# Reading a binding site on a sulfur carrier protein, one swap at a time

The target is the molybdopterin synthase sulfur carrier subunit from Chloroflexota: MKITLLFFATLRSLTGLKSLEVELPPGSRVADLKKWVADRYPDVAPALVETVLISVNREYAEDGDPIPDGAEIALFPPVSGG

The starting design is an antibody Fv, with its heavy chain (H:) and light chain (L:) each numbered sequentially: VH: QVQLQQSGDDLVKPGASVKLSCKASGYTFTRYAMDWIKQRPGQGLEWIGRIDIYLGKIYYNEIFKGKATLTVDISSSTAYIQLSSLSSEDSAVYFCARAEVAFYSYDYWGQGTSVTVSS VL: DIQMTQSPASLSASVGETVTITCRTSGDPDALIAWYQQKQGKSPQLLVYNTDILEDGVPSRFSGSGSVTQYTLKISSLQPEDFGNYYCQHSPNGLITFGGGTKVEIK

In silico complex, binder last:
């Protein structure tokens, strides 16, 4: 299945990418995508464990949530100084 | 179907307080944020603040600190704004809007509640 | 704090014309720009988010573009239902600023 992955803020700097098309096995979950990203962009891996927030189709998502086909997935840091 | 149903219009006296409500339905309330936006008659849009229900955090526009208080009742999927020490500058339409957290855009808006502060 | 200037404040155009509305920012908003249409007496409606992504159900005659400090909303082949107010929105670090608005009137 294909998804669109978007990087924001520091994640954009660490990857050098605004967006990326990713192909995942059907039935993949958010945790599987995070592992895929960490494997290919090792500089992002600490943030993925510690601080990064995930949205799936503009809704907050958690590691155990399924990824629908064609999903728009954003990786973004929490709002600082709030 | 996503809906944000706001409470009815209010006519209030200077110095009083008012509490407005925004009842959400048709989506997972705790997976989003809710923002409040003010619009005075014939004027533009002004951001008041956000209550991020997923994170349990509240963010205010600095100029509304002390004026506005944002709360939620998760069990009823309802967001609230309380406006204190009302003056003529507070006469406006107040919108709630569902915030998409990565993009900070508003895909669904309530119908607006008009608050009129009479002298 | 990033400041935002929306221009023009108003415009008149004929049906079928193409119009452009501009937002300029004082710093780079990291493409977190959205555009809204508000018809008289109604709530705003999202047209475009993240600079250039069209909201579902919005006609393709609307498009967003821009980079760094200048962002535009383009309305190609203006229709009578397109008159109203348009607002850009900037969201630095999750804090929200709206542009001053643009009133679009049909000539």
């Amino acid at each position: 299945m294909k998804i669109t992955l978007l990087f924001f803020a520091t994640l954009r700097s660490l990857t050098g990418l605004k967006s990326l098309e990713v192909e995942l096995p059907p039935g993949s979950r958010v945790a599987d995508l995070k592992k895929w990203v960490a494997d290919r962009y090792p500089d992002v891996a600490p943030a993925l464990v510690e601080t990064v927030l995930i949205s799936v189709n503009r809704e907050y998502a958690e590691d155990g949530d399924p990824i629908p086909d064609g999903a728009e997935i954003a990786l973004f840091p929490p709002v600082s100084g709030g | 179907q996503v809906q944000l149903q706001q409470s009815g219009d209010d006519l209030v006296k200077p110095g009083a307080s008012v509490k407005l409500s925004c009842k959400a339905s048709g989506y997972t309330f705790t997976r989003y944020a809710m923002d409040w936006i003010k619009q005075r008659p014939g004027q533009g849009l002004e951001w008041i603040g956000r209550i991020d229900i997923y994170l349990g955090k509240i963010y205010y526009n600095e100029i509304f600190k002390g004026k506005a208080t944002l709360t939620v009742d998760i069990s009823s999927s309802t967001a609230y704004i309380q406006l204190s020490s009302l003056s003529s500058e507070d006469s406006a339409v107040y919108f709630c809007a569902r915030a998409e957290v990565a993009f900070y855009s508003y895909d669904y808006w309530g119908q607006g509640t008009s608050v009129t502060v009479s002298s | 704090d990033i400041q935002m200037t929306q221009s023009p404040a108003s415009l008149s155009a004929s049906v079928g014309e193409t119009v452009t509305i501009t937002c300029r920012t004082s710093g780079d908003p990291d493409a977190l720009i959205a555009w809204y249409q508000q018809k008289q007496g109604k709530s705003p409606q999202l047209l475009v988010y993240n600079t250039d992504i069209l909201e579902d159900g919005v006609p393709s005659r609307f498009s967003g573009s821009g980079s760094v400090t200048q962002y535009t909303l383009k309305i190609s082949s203006l229709q009578p239902e397109d008159f109203g107010n348009y607002y850009c929105q900037h969201s630095p670090n999750g804090l929200i600023t709206f542009g001053g608005g643009t009133k679009v009137e049909i000539k």

Everything said here about structure and binding comes out of a computer model; none of it has been measured.

## Around the target's F8 and Y60

The starting design is the first incumbent. What does the model make of H:A33->I in CDR-H1, the heavy chain's first binding loop, together with L:L32->I in CDR-L1, its light-chain counterpart?

The pair is more likely to bind, by the model, and becomes the new incumbent. H:A33 has no lasting contact with the target, whereas H:I33 rests against the target's Y60. L:I32 stays against the target's F8, as L:L32 did. Elsewhere, H:V101 gains a backbone-to-backbone hydrogen bond with the target's R58, but L:D30 gives up its salt bridge to R12 and its hydrogen bonds to A9 and R12. The added nonpolar surface at Y60 may help, though the round can't separate the two mutations.

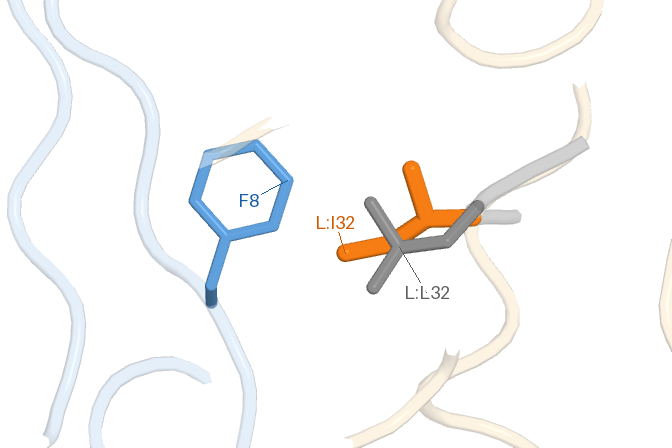
L:L32->I beside the target's F8, with the old side chain in gray, the new one in orange and the target's residue in blue. The close-ups each come from a single predicted structure, whose polar contacts are dashed; the description keeps to bonds found in a majority of the models.

Next, H:F103->G in CDR-H3, the heavy chain's third loop, comes with L:E55->P in CDR-L2. Does this pair improve on the incumbent?

It is less likely to bind, by the model, so the incumbent stays. H:F103 lies against the target's L6, F8, R58 and E72; H:G103 only grazes F8. L:E55 has a salt bridge with R58, and L:P55 has no lasting contact. Glycine has no side chain to cover a nonpolar patch and proline has no charge to offer R58, so either loss could plausibly contribute.

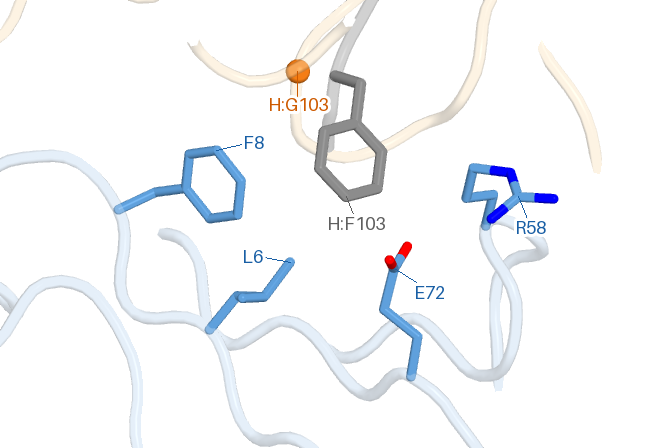
H:F103->G near the target's L6, F8, R58 and E72.

Suppose H:F103 becomes isoleucine instead, alongside H:Y32->W in CDR-H1. Is a smaller nonpolar side chain at 103 enough?

By the model, this version too is less likely to bind than the incumbent, which is kept. H:W32 holds the hydrogen bond to the target's E59 and adds contact with R58. H:I103, however, keeps only F8 out of the four residues that phenylalanine reaches. A likely reason is the lost aromatic surface at 103, but the tryptophan could also carry a cost that the contacts don't show.

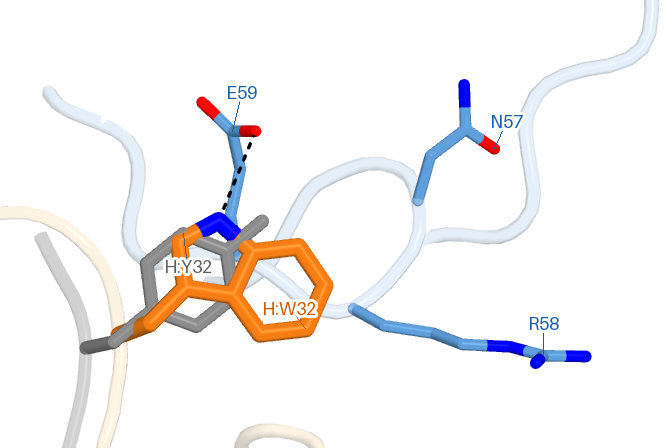
H:Y32->W near the target's N57, R58 and E59.

H:I33 arrived in the first round. What if it becomes glycine, while H:A99 in CDR-H3 becomes leucine?

The model sees little difference: the pair is about as likely to bind as the incumbent, and isn't carried forward. H:G33 loses the contact with the target's Y60, and H:L99 makes no lasting contact, just like the alanine before it. H:V101 also loses its backbone hydrogen bond and its packing against R58. So the isoleucine's contact with Y60 may matter less than it first appears, unless H:L99 compensates in some way the contacts don't reveal.

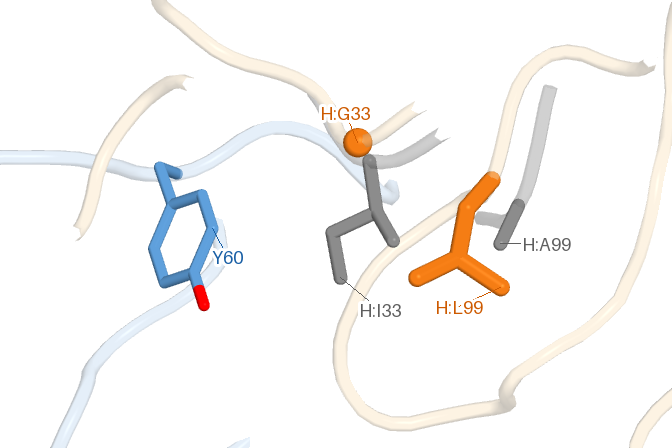
H:I33->G and H:A99->L near the target's Y60.

## The target's stretch from S55 to D65

What follows from H:R31->V in CDR-H1 joined with H:V101->Y in CDR-H3?

This pair is much less likely to bind, by the model, and the incumbent stands. In the incumbent, H:R31 lies against the target's E59 and Y60, hydrogen-bonds to Y60 and forms a salt bridge with D65. H:V101 touches S55, R58, E59, Y60 and F76. For the variant, the model can't settle on a trustworthy arrangement, so there are no new contacts to compare. One inference is that tyrosine is too large for valine's place, but the round doesn't isolate it.

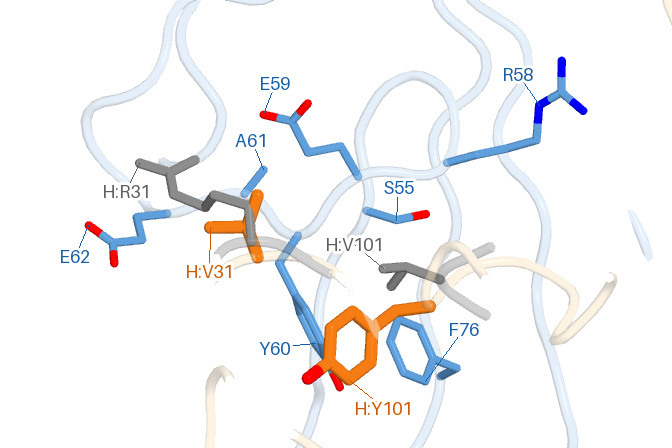
H:V101->Y and H:R31->V, laid onto the earlier design's pose, near the target's S55, R58, E59, Y60, A61, E62 and F76.

Now H:R31 becomes glycine, and H:Y104 in CDR-H3 becomes arginine. How does that compare?

It is less likely to bind than the incumbent, by the model, and is set aside. H:G31 keeps the backbone-to-backbone hydrogen bond with the target's Y60, but everything the arginine side chain did there, and at E59 and D65, is gone. H:R104 makes only slight contact with Y60 and F76, much as H:Y104 does with F76 and V79. The missing side chain at 31 is a plausible reason, though the new charge at 104 can't be ruled out.

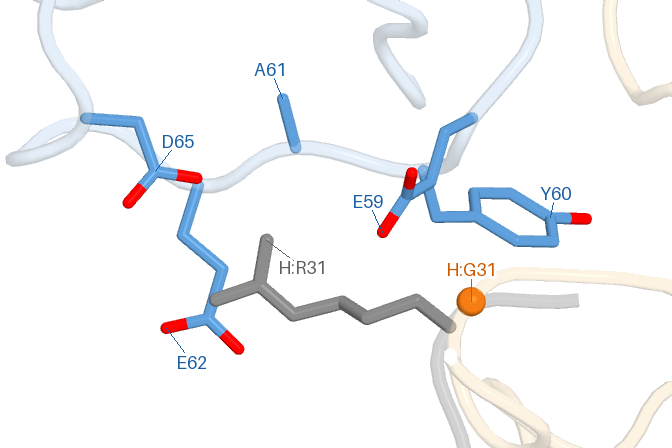
H:R31->G near the target's E59, Y60, A61, E62 and D65.

Consider two subtler changes: H:Y54->F in CDR-H2, which removes one hydroxyl, and H:V101->T in CDR-H3, which adds one. Do they matter?

They do, by the model: the pair is less likely to bind, and the incumbent remains. H:F54 still rests against the target's Y60 and E62 but loses the hydrogen bond to E62. H:T101 keeps E59, Y60 and F76 while losing S55 and R58, including the backbone hydrogen bond to R58. Threonine is about valine's size but more polar, which may suit this spot less well. The round alone can't say which mutation costs more.

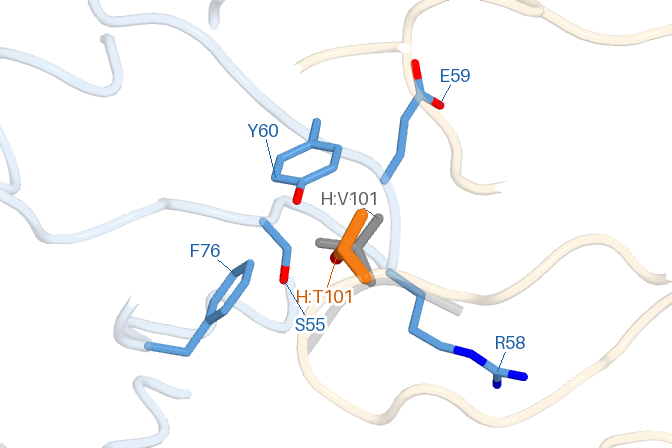
H:V101->T near the target's S55, R58, E59, Y60 and F76.

## The charged pair R58 and E59

Can the interface do without a large aromatic and an acid? H:Y32->S in CDR-H1 and H:E100->A in CDR-H3 put that to the test.

The result is more likely to bind, by the model, and both mutations are carried forward in a new incumbent. H:Y32 has contact and a hydrogen bond with the target's E59; H:S32 only brushes Y60. H:A100 still touches R58 but no longer has glutamate's salt bridge. In partial exchange, H:T28 gains hydrogen bonds to E59 from both its backbone and its side chain. That may offset the tyrosine's loss, but the contacts don't fully explain the gain.

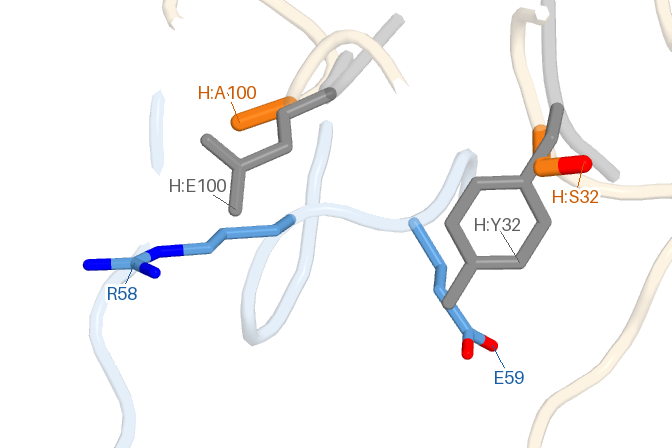
H:Y32->S and H:E100->A near the target's R58 and E59.

Against this new incumbent, what do two methionines do, H:R31->M in CDR-H1 and H:Y104->M in CDR-H3?

Very little: the variant is about as likely to bind, by the model, and the incumbent is unchanged. H:M31 loses the salt bridges to the target's E62 and D65 and the side chain's hydrogen bond to Y60. It keeps the backbone hydrogen bond with Y60 and still lies against Y60 and E62. H:M104 gives up the contact with V79. Perhaps methionine's length preserves enough surface at 31 to make up for the missing charge.

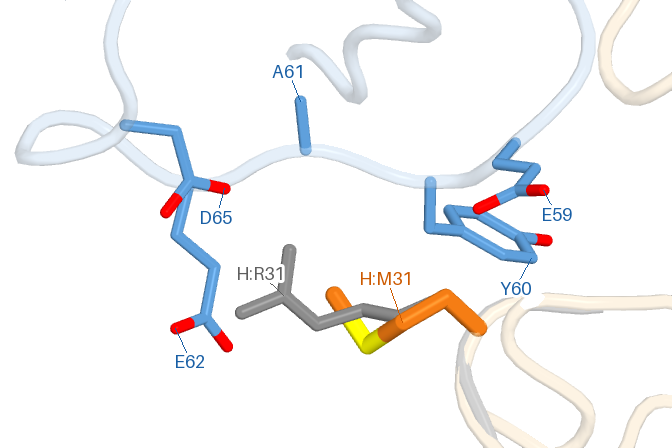
H:R31->M near the target's E59, Y60, A61, E62 and D65.

What if two aromatics enter CDR-H3 at once, H:V101->F and H:D107->Y?

The model finds this much less likely to bind, and the incumbent holds. H:F101 reaches the target's Y60, F76 and V79 but loses S55, R58 and E59, along with the backbone hydrogen bond to R58. H:Y107 still touches R58 and hydrogen-bonds to its backbone, but aspartate's salt bridge is gone. Phenylalanine's extra bulk at 101 and the lost negative charge at 107 are both reasonable suspects.

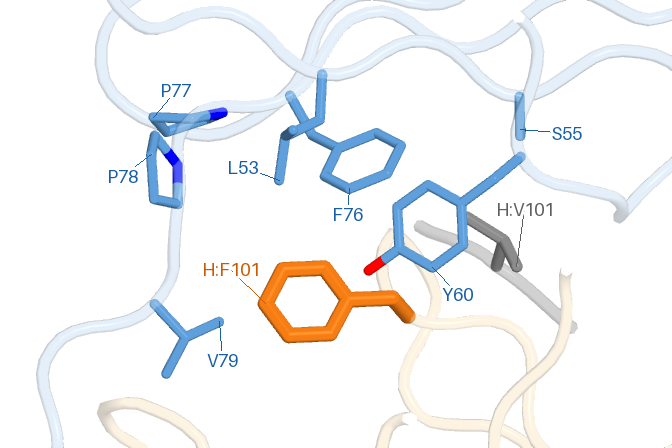
H:V101->F near the target's L53, S55, Y60, F76, P77, P78 and V79.

## Nonpolar patches and the target's K18

Does a larger nonpolar side chain help elsewhere? This round pairs H:L55->F in CDR-H2 with L:N93->L in CDR-L3.

By the model, binding is about as likely as before, so neither mutation is kept. H:F55 stays against the target's Y60 and adds L53. L:L93 merely skims V79, where L:N93 lightly touched V79 and S80. The extra contact with L53 brings no visible benefit, and the contacts don't say why.

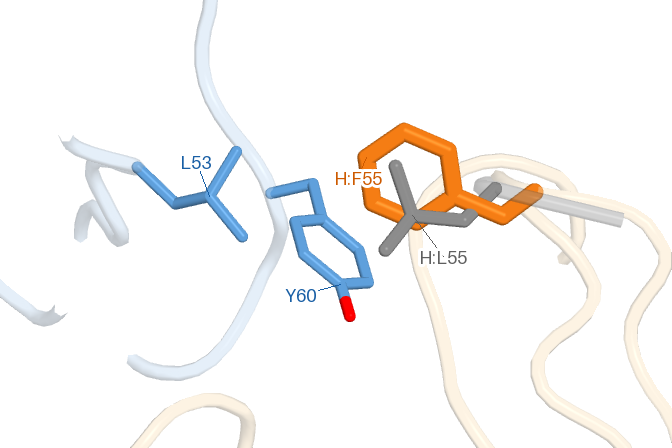
H:L55->F near the target's L53 and Y60.

H:F103 is changed once more, this time to proline, with H:D107->G also in CDR-H3. What is the verdict?

Less likely to bind, by the model; the incumbent stays. H:F103 covers the target's L6, F8 and E72, while H:P103 keeps only F8. H:G107 has neither the contact nor the salt bridge that H:D107 makes with R58. Lost aromatic surface and lost charge could each contribute, and the round doesn't divide the blame.

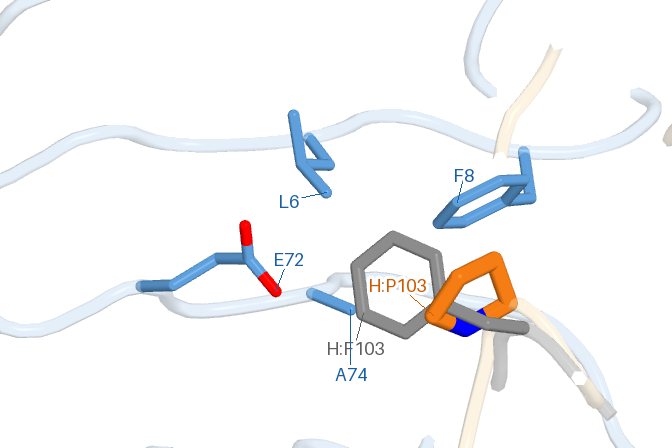
H:F103->P near the target's L6, F8, E72 and A74.

Over in CDR-L2, L:N50->I and L:I53->F make the light chain greasier. Does the prediction shift?

Not noticeably: the pair is about as likely to bind as the incumbent, by the model, and isn't adopted. L:I50 loses the hydrogen bond to the target's R12 but keeps F8 and the backbone hydrogen bond to K18. L:F53 now rests against L6 and K18, where L:I53 only glanced off L6. The new nonpolar contact may balance the lost polar one.

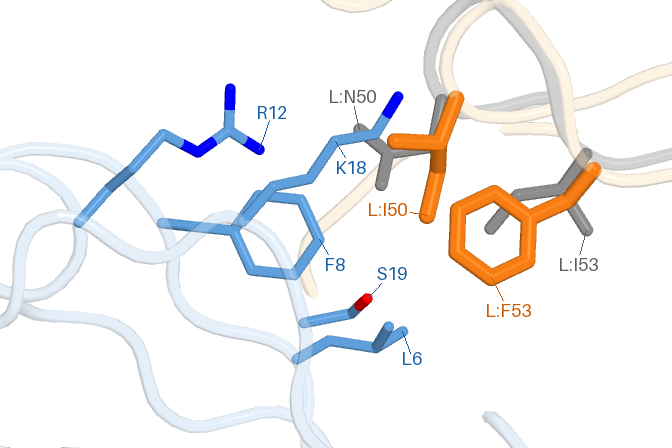
L:N50->I and L:I53->F near the target's L6, F8, R12, K18 and S19.

## The target's E62, E72 and V79

H:Y54->F returns, now with L:G94->S in CDR-L3. How does it fare in this company?

It is about as likely to bind as the incumbent, by the model, which stays in place. Again H:F54 keeps the target's Y60 and E62 and loses only the hydrogen bond to E62. L:S94 lightly touches V79 and G81, where L:G94 touched V79 alone. The hydroxyl at 54 therefore looks dispensable, which shifts suspicion for the earlier loss toward H:V101->T, without proving it.

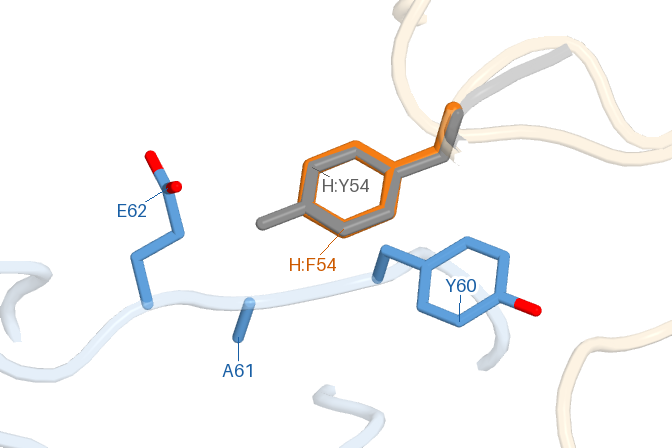
H:Y54->F near the target's Y60, A61 and E62.

What comes of H:A102->S in CDR-H3 combined with L:Y49->G, a framework position beside the light chain's second loop?

The combination is less likely to bind, by the model, and the incumbent survives. H:S102 touches the same target residues as H:A102, F8 and F76. L:Y49, by contrast, has contact and hydrogen bonds with both R58 and E72, and L:G49 has none of these. The missing tyrosine side chain is the likelier reason, though a hidden cost of the serine remains possible.

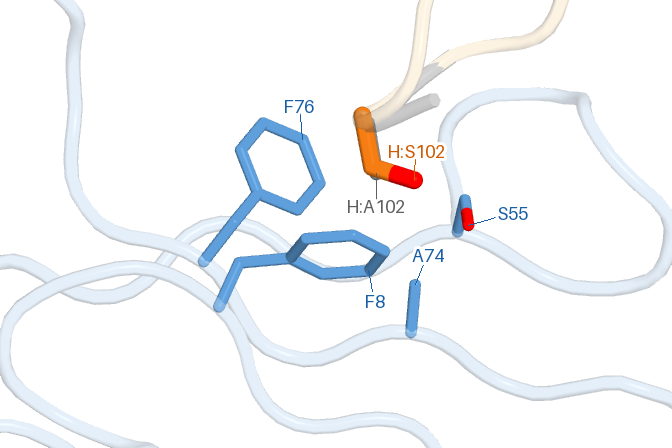
H:A102->S near the target's F8, S55, A74 and F76.

Finally, H:Y27->E in CDR-H1 places an acid near an acidic part of the target, and H:Y104->G strips a side chain from CDR-H3. What does the model say?

About as likely to bind; the incumbent is retained. H:Y27 makes only slight contact with the target's E59, and H:E27 sets a like charge close to it. H:G104 loses the contact with V79. Like charges repel, so a penalty would be unsurprising, but none appears, and the contacts don't explain its absence.

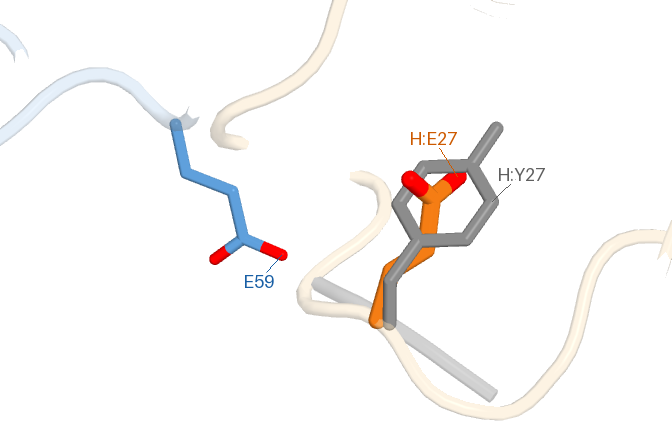
H:Y27->E near the target's E59.

## The design that remains

The overall best is the incumbent set by H:Y32->S/H:E100->A, which also carries H:A33->I/L:L32->I from the first round. With all four mutations, it is much more likely to bind than the starting design, by the model.

The final design, heavy and light chains: VH: QVQLQQSGDDLVKPGASVKLSCKASGYTFTRSIMDWIKQRPGQGLEWIGRIDIYLGKIYYNEIFKGKATLTVDISSSTAYIQLSSLSSEDSAVYFCARAAVAFYSYDYWGQGTSVTVSS VL: DIQMTQSPASLSASVGETVTITCRTSGDPDAIIAWYQQKQGKSPQLLVYNTDILEDGVPSRFSGSGSVTQYTLKISSLQPEDFGNYYCQHSPNGLITFGGGTKVEIK

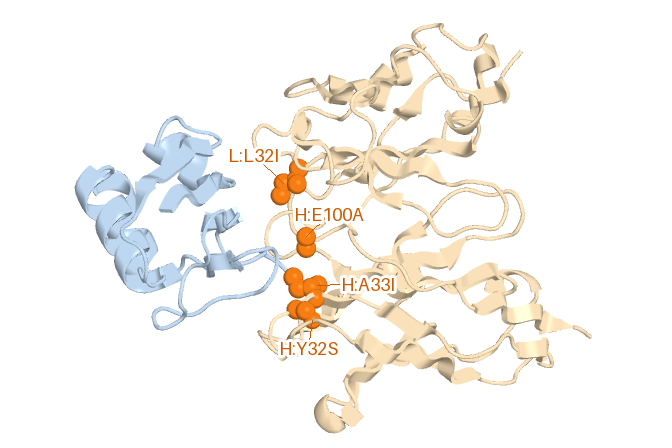
The whole final complex, with the target in pale blue, the binder in pale orange and the side chains that differ from the start as orange spheres.

## What this target wants from a binder

The predictions favor a compact nonpolar residue at H:101, against the target's Y60 and F76. Threonine, tyrosine and phenylalanine all appear in losing pairs there, the two aromatics in the heaviest losses. They also favor a large aromatic at H:103, over L6, F8 and E72: glycine, isoleucine and proline each sit in a losing pair. Every one of those rounds changed a second residue, so the pattern is suggestive rather than settled.

At H:31, a long side chain against Y60 and E62 seems to matter more than positive charge. Methionine holds level, while glycine and valine appear in losing pairs. L:Y49 looks worth keeping for its contacts with R58 and E72. Acids facing R58 at H:107 and L:55 are sensible to retain, though neither was tested alone; the acid at H:100 proves dispensable in its pair.

Other places look forgiving: H:54 accepts phenylalanine, H:55 a larger nonpolar residue, H:104 methionine or glycine, and L:50 and L:53 greasier side chains. The predictions advise against crowding H:101 with an aromatic, shrinking H:103, or leaving H:31 without a side chain.